Tuning a minibinder against an aspartate carbamoyltransferase regulatory chain

Our target was the aspartate carbamoyltransferase regulatory chain of a Candidatus Woesearchaeota archaeon: MAENKGLMVQKIENGIVIDHIPKMASSRIVRMLHLHDRFEFYNGINCRSNKLGRKDFIKIVKGDLSNEELNKIAMVAPGATVMRIKGFEIVEKIPITISDEIKNLVKCPNTGCITNQEPYKKTHFIKLSDKPLKIKCRFCERTFKEGEFEFL

We started from this 72-residue minibinder: DDDDDDNVVIVPLYLADWIESELKKPGRSAVVYPAPDGEVLIIRTRKGGISLLDLLRIVERFFAEYERRQAQ

Here is the predicted structure of the unmutated complex.
Amino acid sequence: MAENKGLMVQKIENGIVIDHIPKMASSRIVRMLHLHDRFEFYNGINCRSNKLGRKDFIKIVKGDLSNEELNKIAMVAPGATVMRIKGFEIVEKIPITISDEIKNLVKCPNTGCITNQEPYKKTHFIKLSDKPLKIKCRFCERTFKEGEFEFL
Amino acid sequence: DDDDDDNVVIVPLYLADWIESELKKPGRSAVVYPAPDGEVLIIRTRKGGISLLDLLRIVERFFAEYERRQAQ
């Protein structure tokens, strides 16, 4: 029967597959969602992709993710796809989107921003556009584009 | 075969020598084997060996170094 549809890593029976992760971004997902403490998973890093040359993937065994967690993936791994697996089959391709409000995920690049002067102070951005990705800090009101900010 | 449900990291085979050298250090062992496709190395963590987070850290370091050498 069909055994593997992509890489030689065995298919999971039930769980979540996160695929098409930009190369080297999967470790951020693992740390951000604390997957190493919660789930058994397979993590492919910088592996050959038919479309992108090199990509990461994560297969979470017998687990699920909340909508809030899924939307964080959309932010830190643009272009990633998420699929729910039951009985070795894809039962849902889960749409993920960058939320209009981005809380406590991005460090403000403006060093003069109040959020950078109070350790552990919470951050809050609003999304201005998706393509190109542009966000505005709710505290200093400056706008930043993809590549101009870091994640917390 | 006690904890086959430990985590698995898969990387391109070209990192194998660096990975295997690191995993020989005390307390940093893992089960390592090439996949049948000849393109990737499979690394399975075990209790008493390298932690997943440490493994991810060395993998990231090795990728950065590999790409640096390819750019020269």

The site had two parts. The binder's first strand paired with a target strand running from Phe41 through Ile45, while its second helix lay across the target's Met24, Ser27, Val30 and His36. Every structure and binding effect here was computed from modelled interfaces, and none was measured.

The first trial was L52P, in the binder's second helix, where Leu52 rested against the target's His36 and Phe41. With proline introduced, the predicted complex was about as tight as before, so leucine stayed. Proline kept His36 and let go of Phe41, suggesting that this second contact was dispensable.

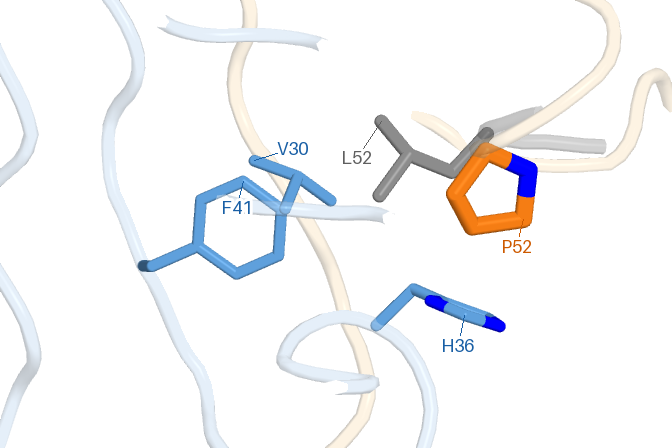
L52P near the target's Val30, His36 and Phe41, with the old side chain gray, the new one orange and target residues blue. The close-ups each come from a single predicted structure, whose polar contacts are dashed; some don't hold up in repeat predictions, and the text doesn't count them.

Next came V8D and I10A, in the binder's first strand. Val8 made backbone hydrogen bonds to the target's Phe41 and Asn43 and touched Tyr42; Ile10 bonded likewise to Asn43 and Ile45 and touched Val9 and Phe57. The pair brought a steep decline in predicted binding, and the binder could no longer be placed reliably. Aspartate and alanine both favor strands less and offer less hydrophobic surface, so either may have undermined the pairing.

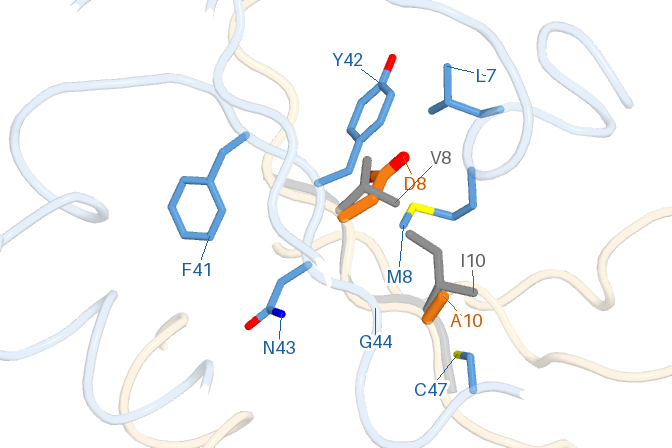
V8D and I10A beside the target's Phe41, Tyr42, Asn43 and Gly44.

Now consider E67I, late in the second helix, where Glu67 formed a salt bridge with the target's Lys23. Predicted affinity was lowered. Isoleucine found no lasting partner, and the binder's Phe63 slipped off the target's Ile45. Losing the charge pair was the likeliest cause.

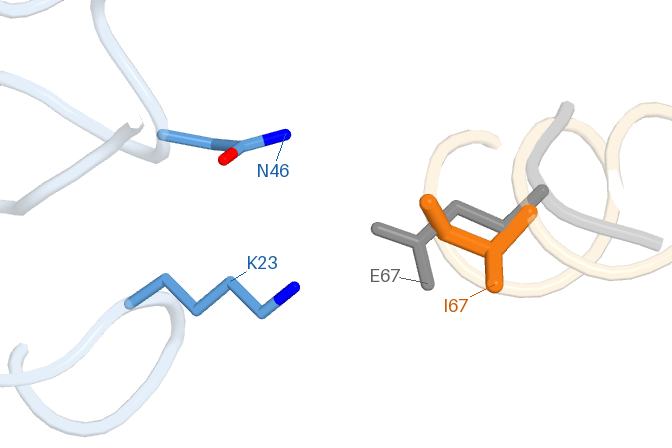
E67I with the target's Lys23 and Asn46.

L56I changed a leucine in the same helix that lay against the target's Ser27 and Val30. Of the running best and this variant, neither was the clearly better predicted binder, and leucine remained. Isoleucine touched only Ser27, but its similar size and hydrophobicity apparently sufficed.

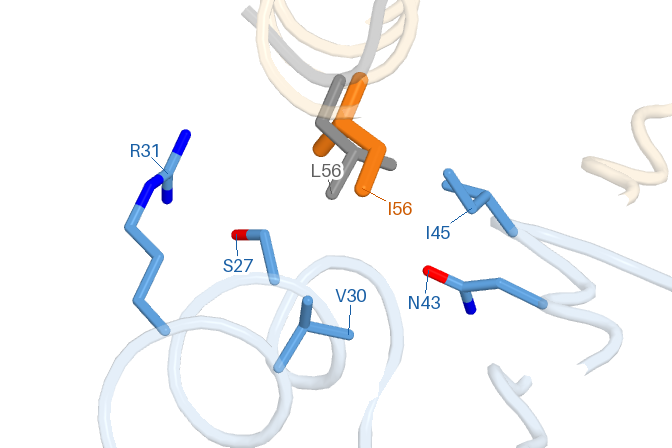
L56I near the target's Ser27, Val30 and Arg31.

I10L returned to the strand isoleucine that touched the target's Val9 and Phe57. Computed affinity was essentially unchanged, and Ile10 stayed. Leucine preserved the backbone bonds and leaned on Gly44 instead, so the exact packing partners seemed negotiable.

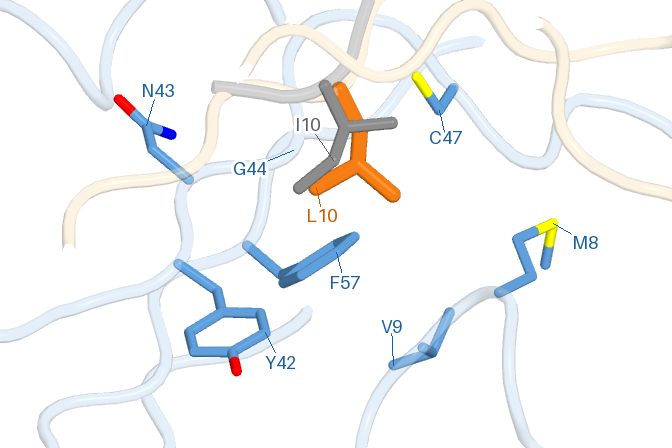
I10L among the target's Val9, Gly44 and Phe57.

The following trial combined I10T, at that same position, with F63L, where the helix's Phe63 covered the target's Met24, Ile45 and Asn46. Together, the predictions said, they probably impaired binding. Thr10 kept only its backbone bonds, and Leu63 lost Ile45. A smaller, more polar residue at 10 may have left a hydrophobic patch uncovered, though the two effects could not be separated.

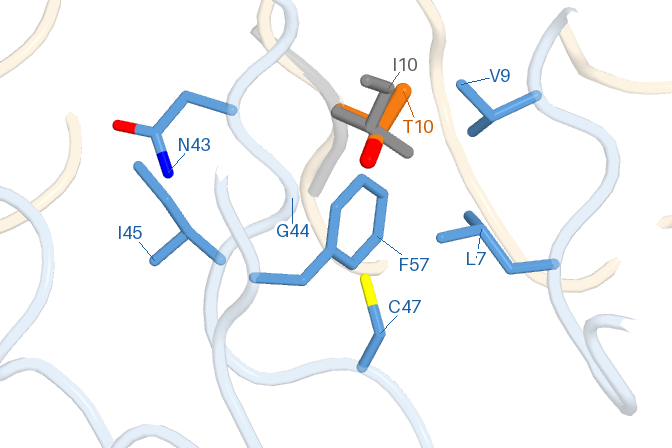
I10T with the target's Val9, Asn43, Ile45 and Phe57.

Then came V8A and I10F, replacing the strand residues that sat on the target's Tyr42 and on its Val9 and Phe57. With both introduced, the modelled complex was weaker. Phe10 reached Gln10, Gly44 and Phe57, while Ala8 still touched Tyr42 but lost the backbone bond to Phe41. The strand pairing may have frayed, through alanine's smallness or the ring's bulk.

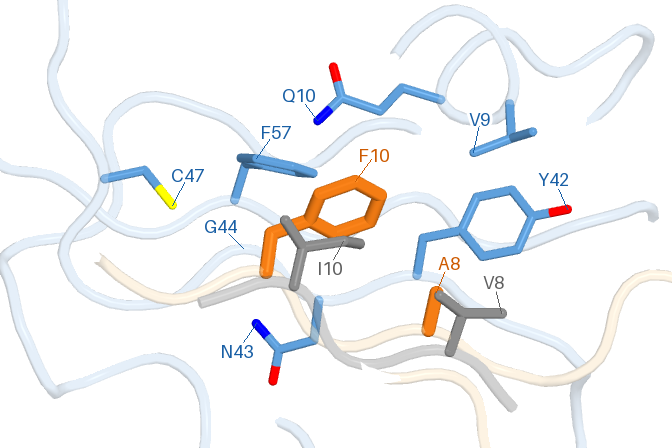
V8A and I10F near the target's Gln10, Tyr42, Gly44 and Phe57.

Another trial paired D6G with F63I. The binder's Asp6, in the loop before the strand, only grazed the target's Glu40, and Phe63 lay on Met24, Ile45 and Asn46. What we got was a large improvement in predicted binding, and a new running best. Gly6 brushed Glu40 and Phe41, while Ile63 kept Met24 and Asn46. The contacts explained little. Removing an acid near Glu40 may have eased repulsion, or isoleucine may have fitted better, but neither mutation was tested alone.

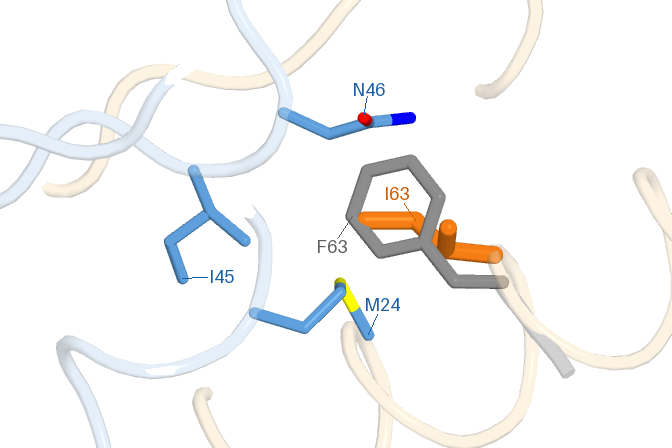
F63I against the target's Met24, Ile45 and Asn46.

On that background, consider L52K with L56F. Leu52 touched the target's His36 and Phe41, and Leu56 now touched just Val30. Predicted affinity was sharply lowered. Lys52 left Phe41 and hydrogen-bonded to the backbone of His36, while Phe56 spread across Ser27, Val30, Phe41, Asn43 and Ile45. Despite those added contacts, the ring may have crowded the interface, or lysine's charge may have been costly to bury.

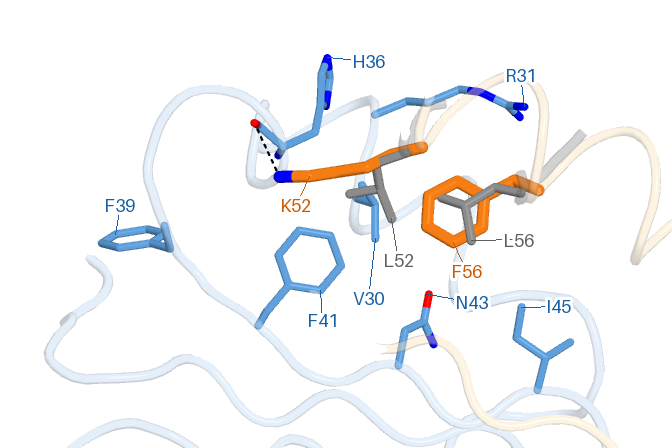
L52K and L56F among the target's Val30, His36, Phe41 and Ile45.

D5T and A64R changed a loop residue and a helix residue, neither in regular contact with the target. Of the two designs, the better predicted binder was the variant, which became the running best. Thr5 remained unengaged, but Arg64 lay against the target's Met24. Arginine's long aliphatic stem could have extended the packing, though removing the acid at 5 might also have helped.

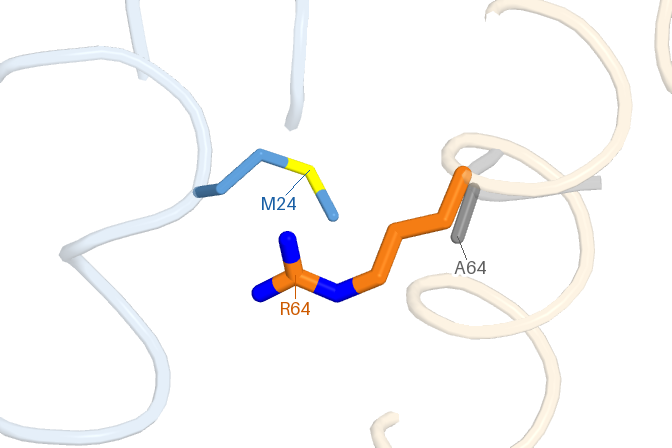
A64R beside the target's Met24.

Next were V8T and D37Q. Val8 paired with the target strand and touched Tyr42, while the binder's Asp37 sat in a loop with no stable target contact. Predicted affinity was about the same, and neither mutation was kept. Gln37 made no contact either, and Thr8 retained all of valine's, plausibly because threonine shares its branched, strand-friendly shape.

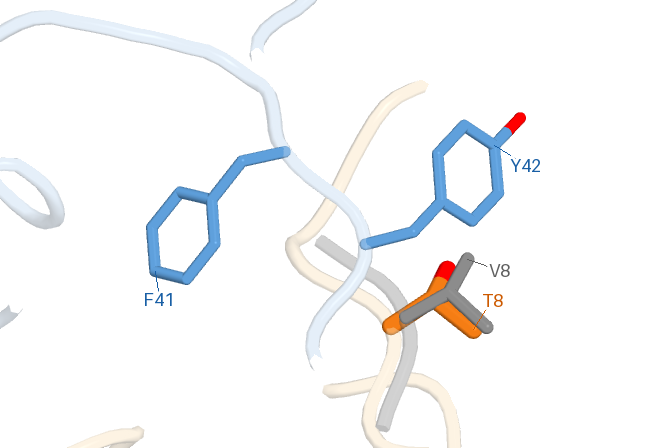
V8T with the target's Phe41 and Tyr42.

I42M altered the binder's third strand, where Ile42 had no persistent hold on the target. By the predictions it probably made no difference to binding, and it was set aside. Methionine did not engage the target either, which likely explained the indifference.

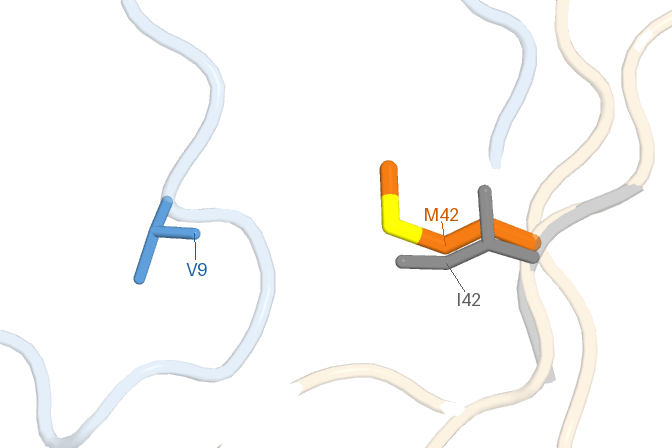
I42M with the target's Val9.

V8M and P12V followed, at the strand residues touching the target's Tyr42 and Asn46, respectively. When they were introduced, the modelled complex was far weaker. Both kept their partners, and the binder's Ile10 lost Phe57, a loss that I10L had tolerated. The contacts therefore gave no clear explanation; perhaps the strand's shape depended on branching at 8 or proline's rigidity at 12.

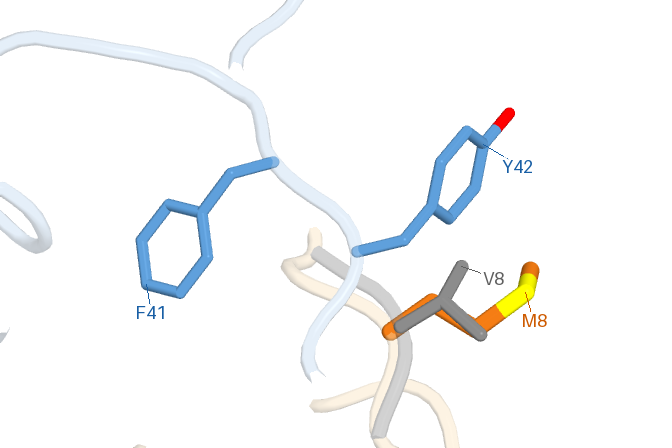
V8M beside the target's Phe41 and Tyr42.

N7I changed the start of that strand, where Asn7 touched the target's Phe41 and hydrogen-bonded to its backbone. Introducing it gave an improvement in predicted binding, and it joined the running best. Ile7 gave up the hydrogen bond and nestled against both His36 and Phe41, although the binder's Val9 lost Ile45. Hydrophobic contact with those rings was apparently worth more than the polar bond.

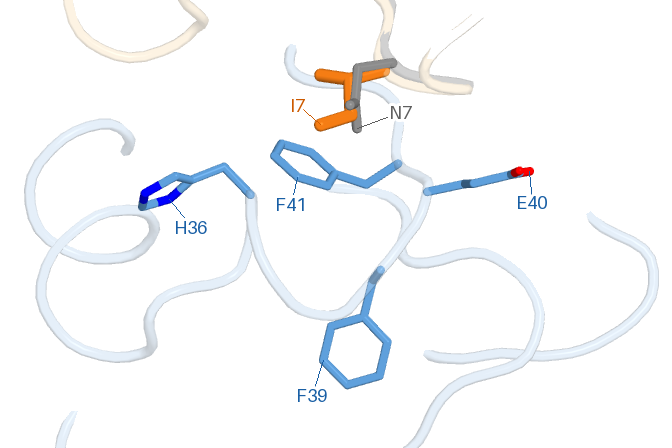
N7I near the target's His36, Phe39 and Phe41.

Consider E60K, at a helix glutamate that rested on the target's Met24 and hydrogen-bonded to Ser27. Computed affinity was neither noticeably raised nor lowered, so Glu60 stayed. Lysine kept both interactions, despite bringing a like charge near Arg31. A long side chain with a polar tip seemed to matter more than the sign of its charge.

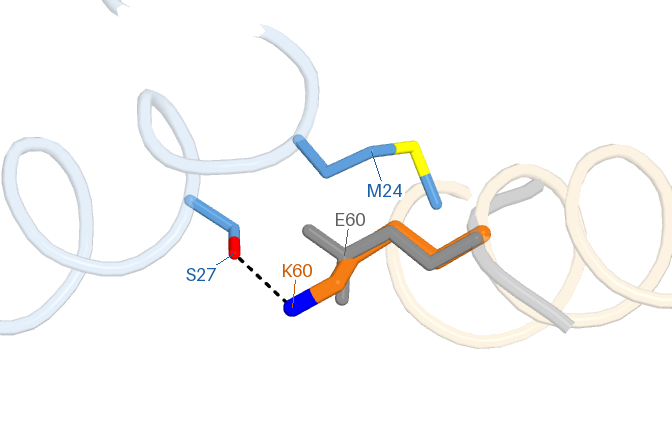
E60K with the target's Met24 and Ser27.

L52R and E60L replaced the leucine on the target's His36 and Phe41 and the glutamate on Met24 and Ser27. The running best was by far the better predicted binder of the two. Arg52 left Phe41 and bonded to the His36 backbone, as lysine had, while Leu60 touched Met24 and Ser27 without a hydrogen bond. Elsewhere, packing grew around the target's Gly44 and Ile45, but the binder's Ile7, Leu56 and Arg64 lost His36, Ser27 and Met24, respectively. A positive charge at 52 was again a suspect, though never isolated.

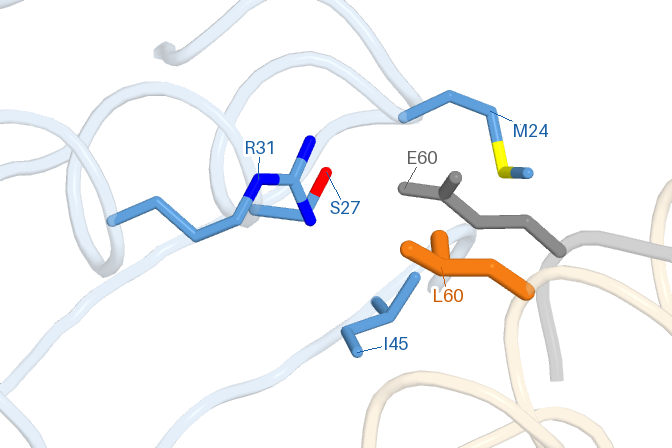
E60L among the target's Met24, Ser27, Arg31 and Ile45.

The best design overall carried D5T, D6G, N7I, F63I and A64R, and was predicted to bind far better than the start, with a confidently modelled interface: DDDDTGIVVIVPLYLADWIESELKKPGRSAVVYPAPDGEVLIIRTRKGGISLLDLLRIVERFIREYERRQAQ

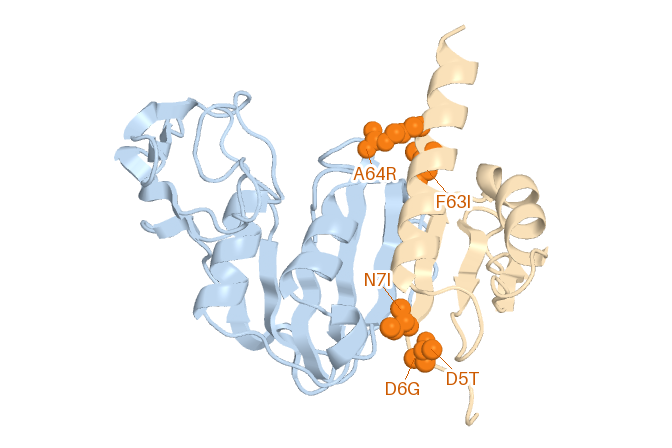
The whole final complex, with the target pale blue, the binder pale orange and the side chains that differ from the start as orange spheres.

So what did this target want? The predictions favored a paired strand, with the binder's Gly6, Val8 and Ile10 making backbone bonds along the target's Phe41, Asn43 and Ile45. They favored a hydrophobic residue at binder position 7, valine or threonine at 8, and isoleucine or leucine at 10. Just beyond, the binder's Pro12 and Tyr14 met the target's Asn46, and its Glu39 paired with Arg48, though none was tested alone.

Along the binder's helix, the predictions favored an uncharged residue at 52, a medium aliphatic one at 56, a long polar one at 60, and glutamate at 67 facing the target's Lys23. Ile63 and Arg64, covering the target's Met24, each arrived in a favorable pair. The clearest thing to avoid was losing the Lys23 salt bridge. On the evidence of paired mutations only, the predictions also argued against a positive charge at 52, a bulky ring at 56, and strand residues at 8 and 10 that were much smaller, much larger or charged.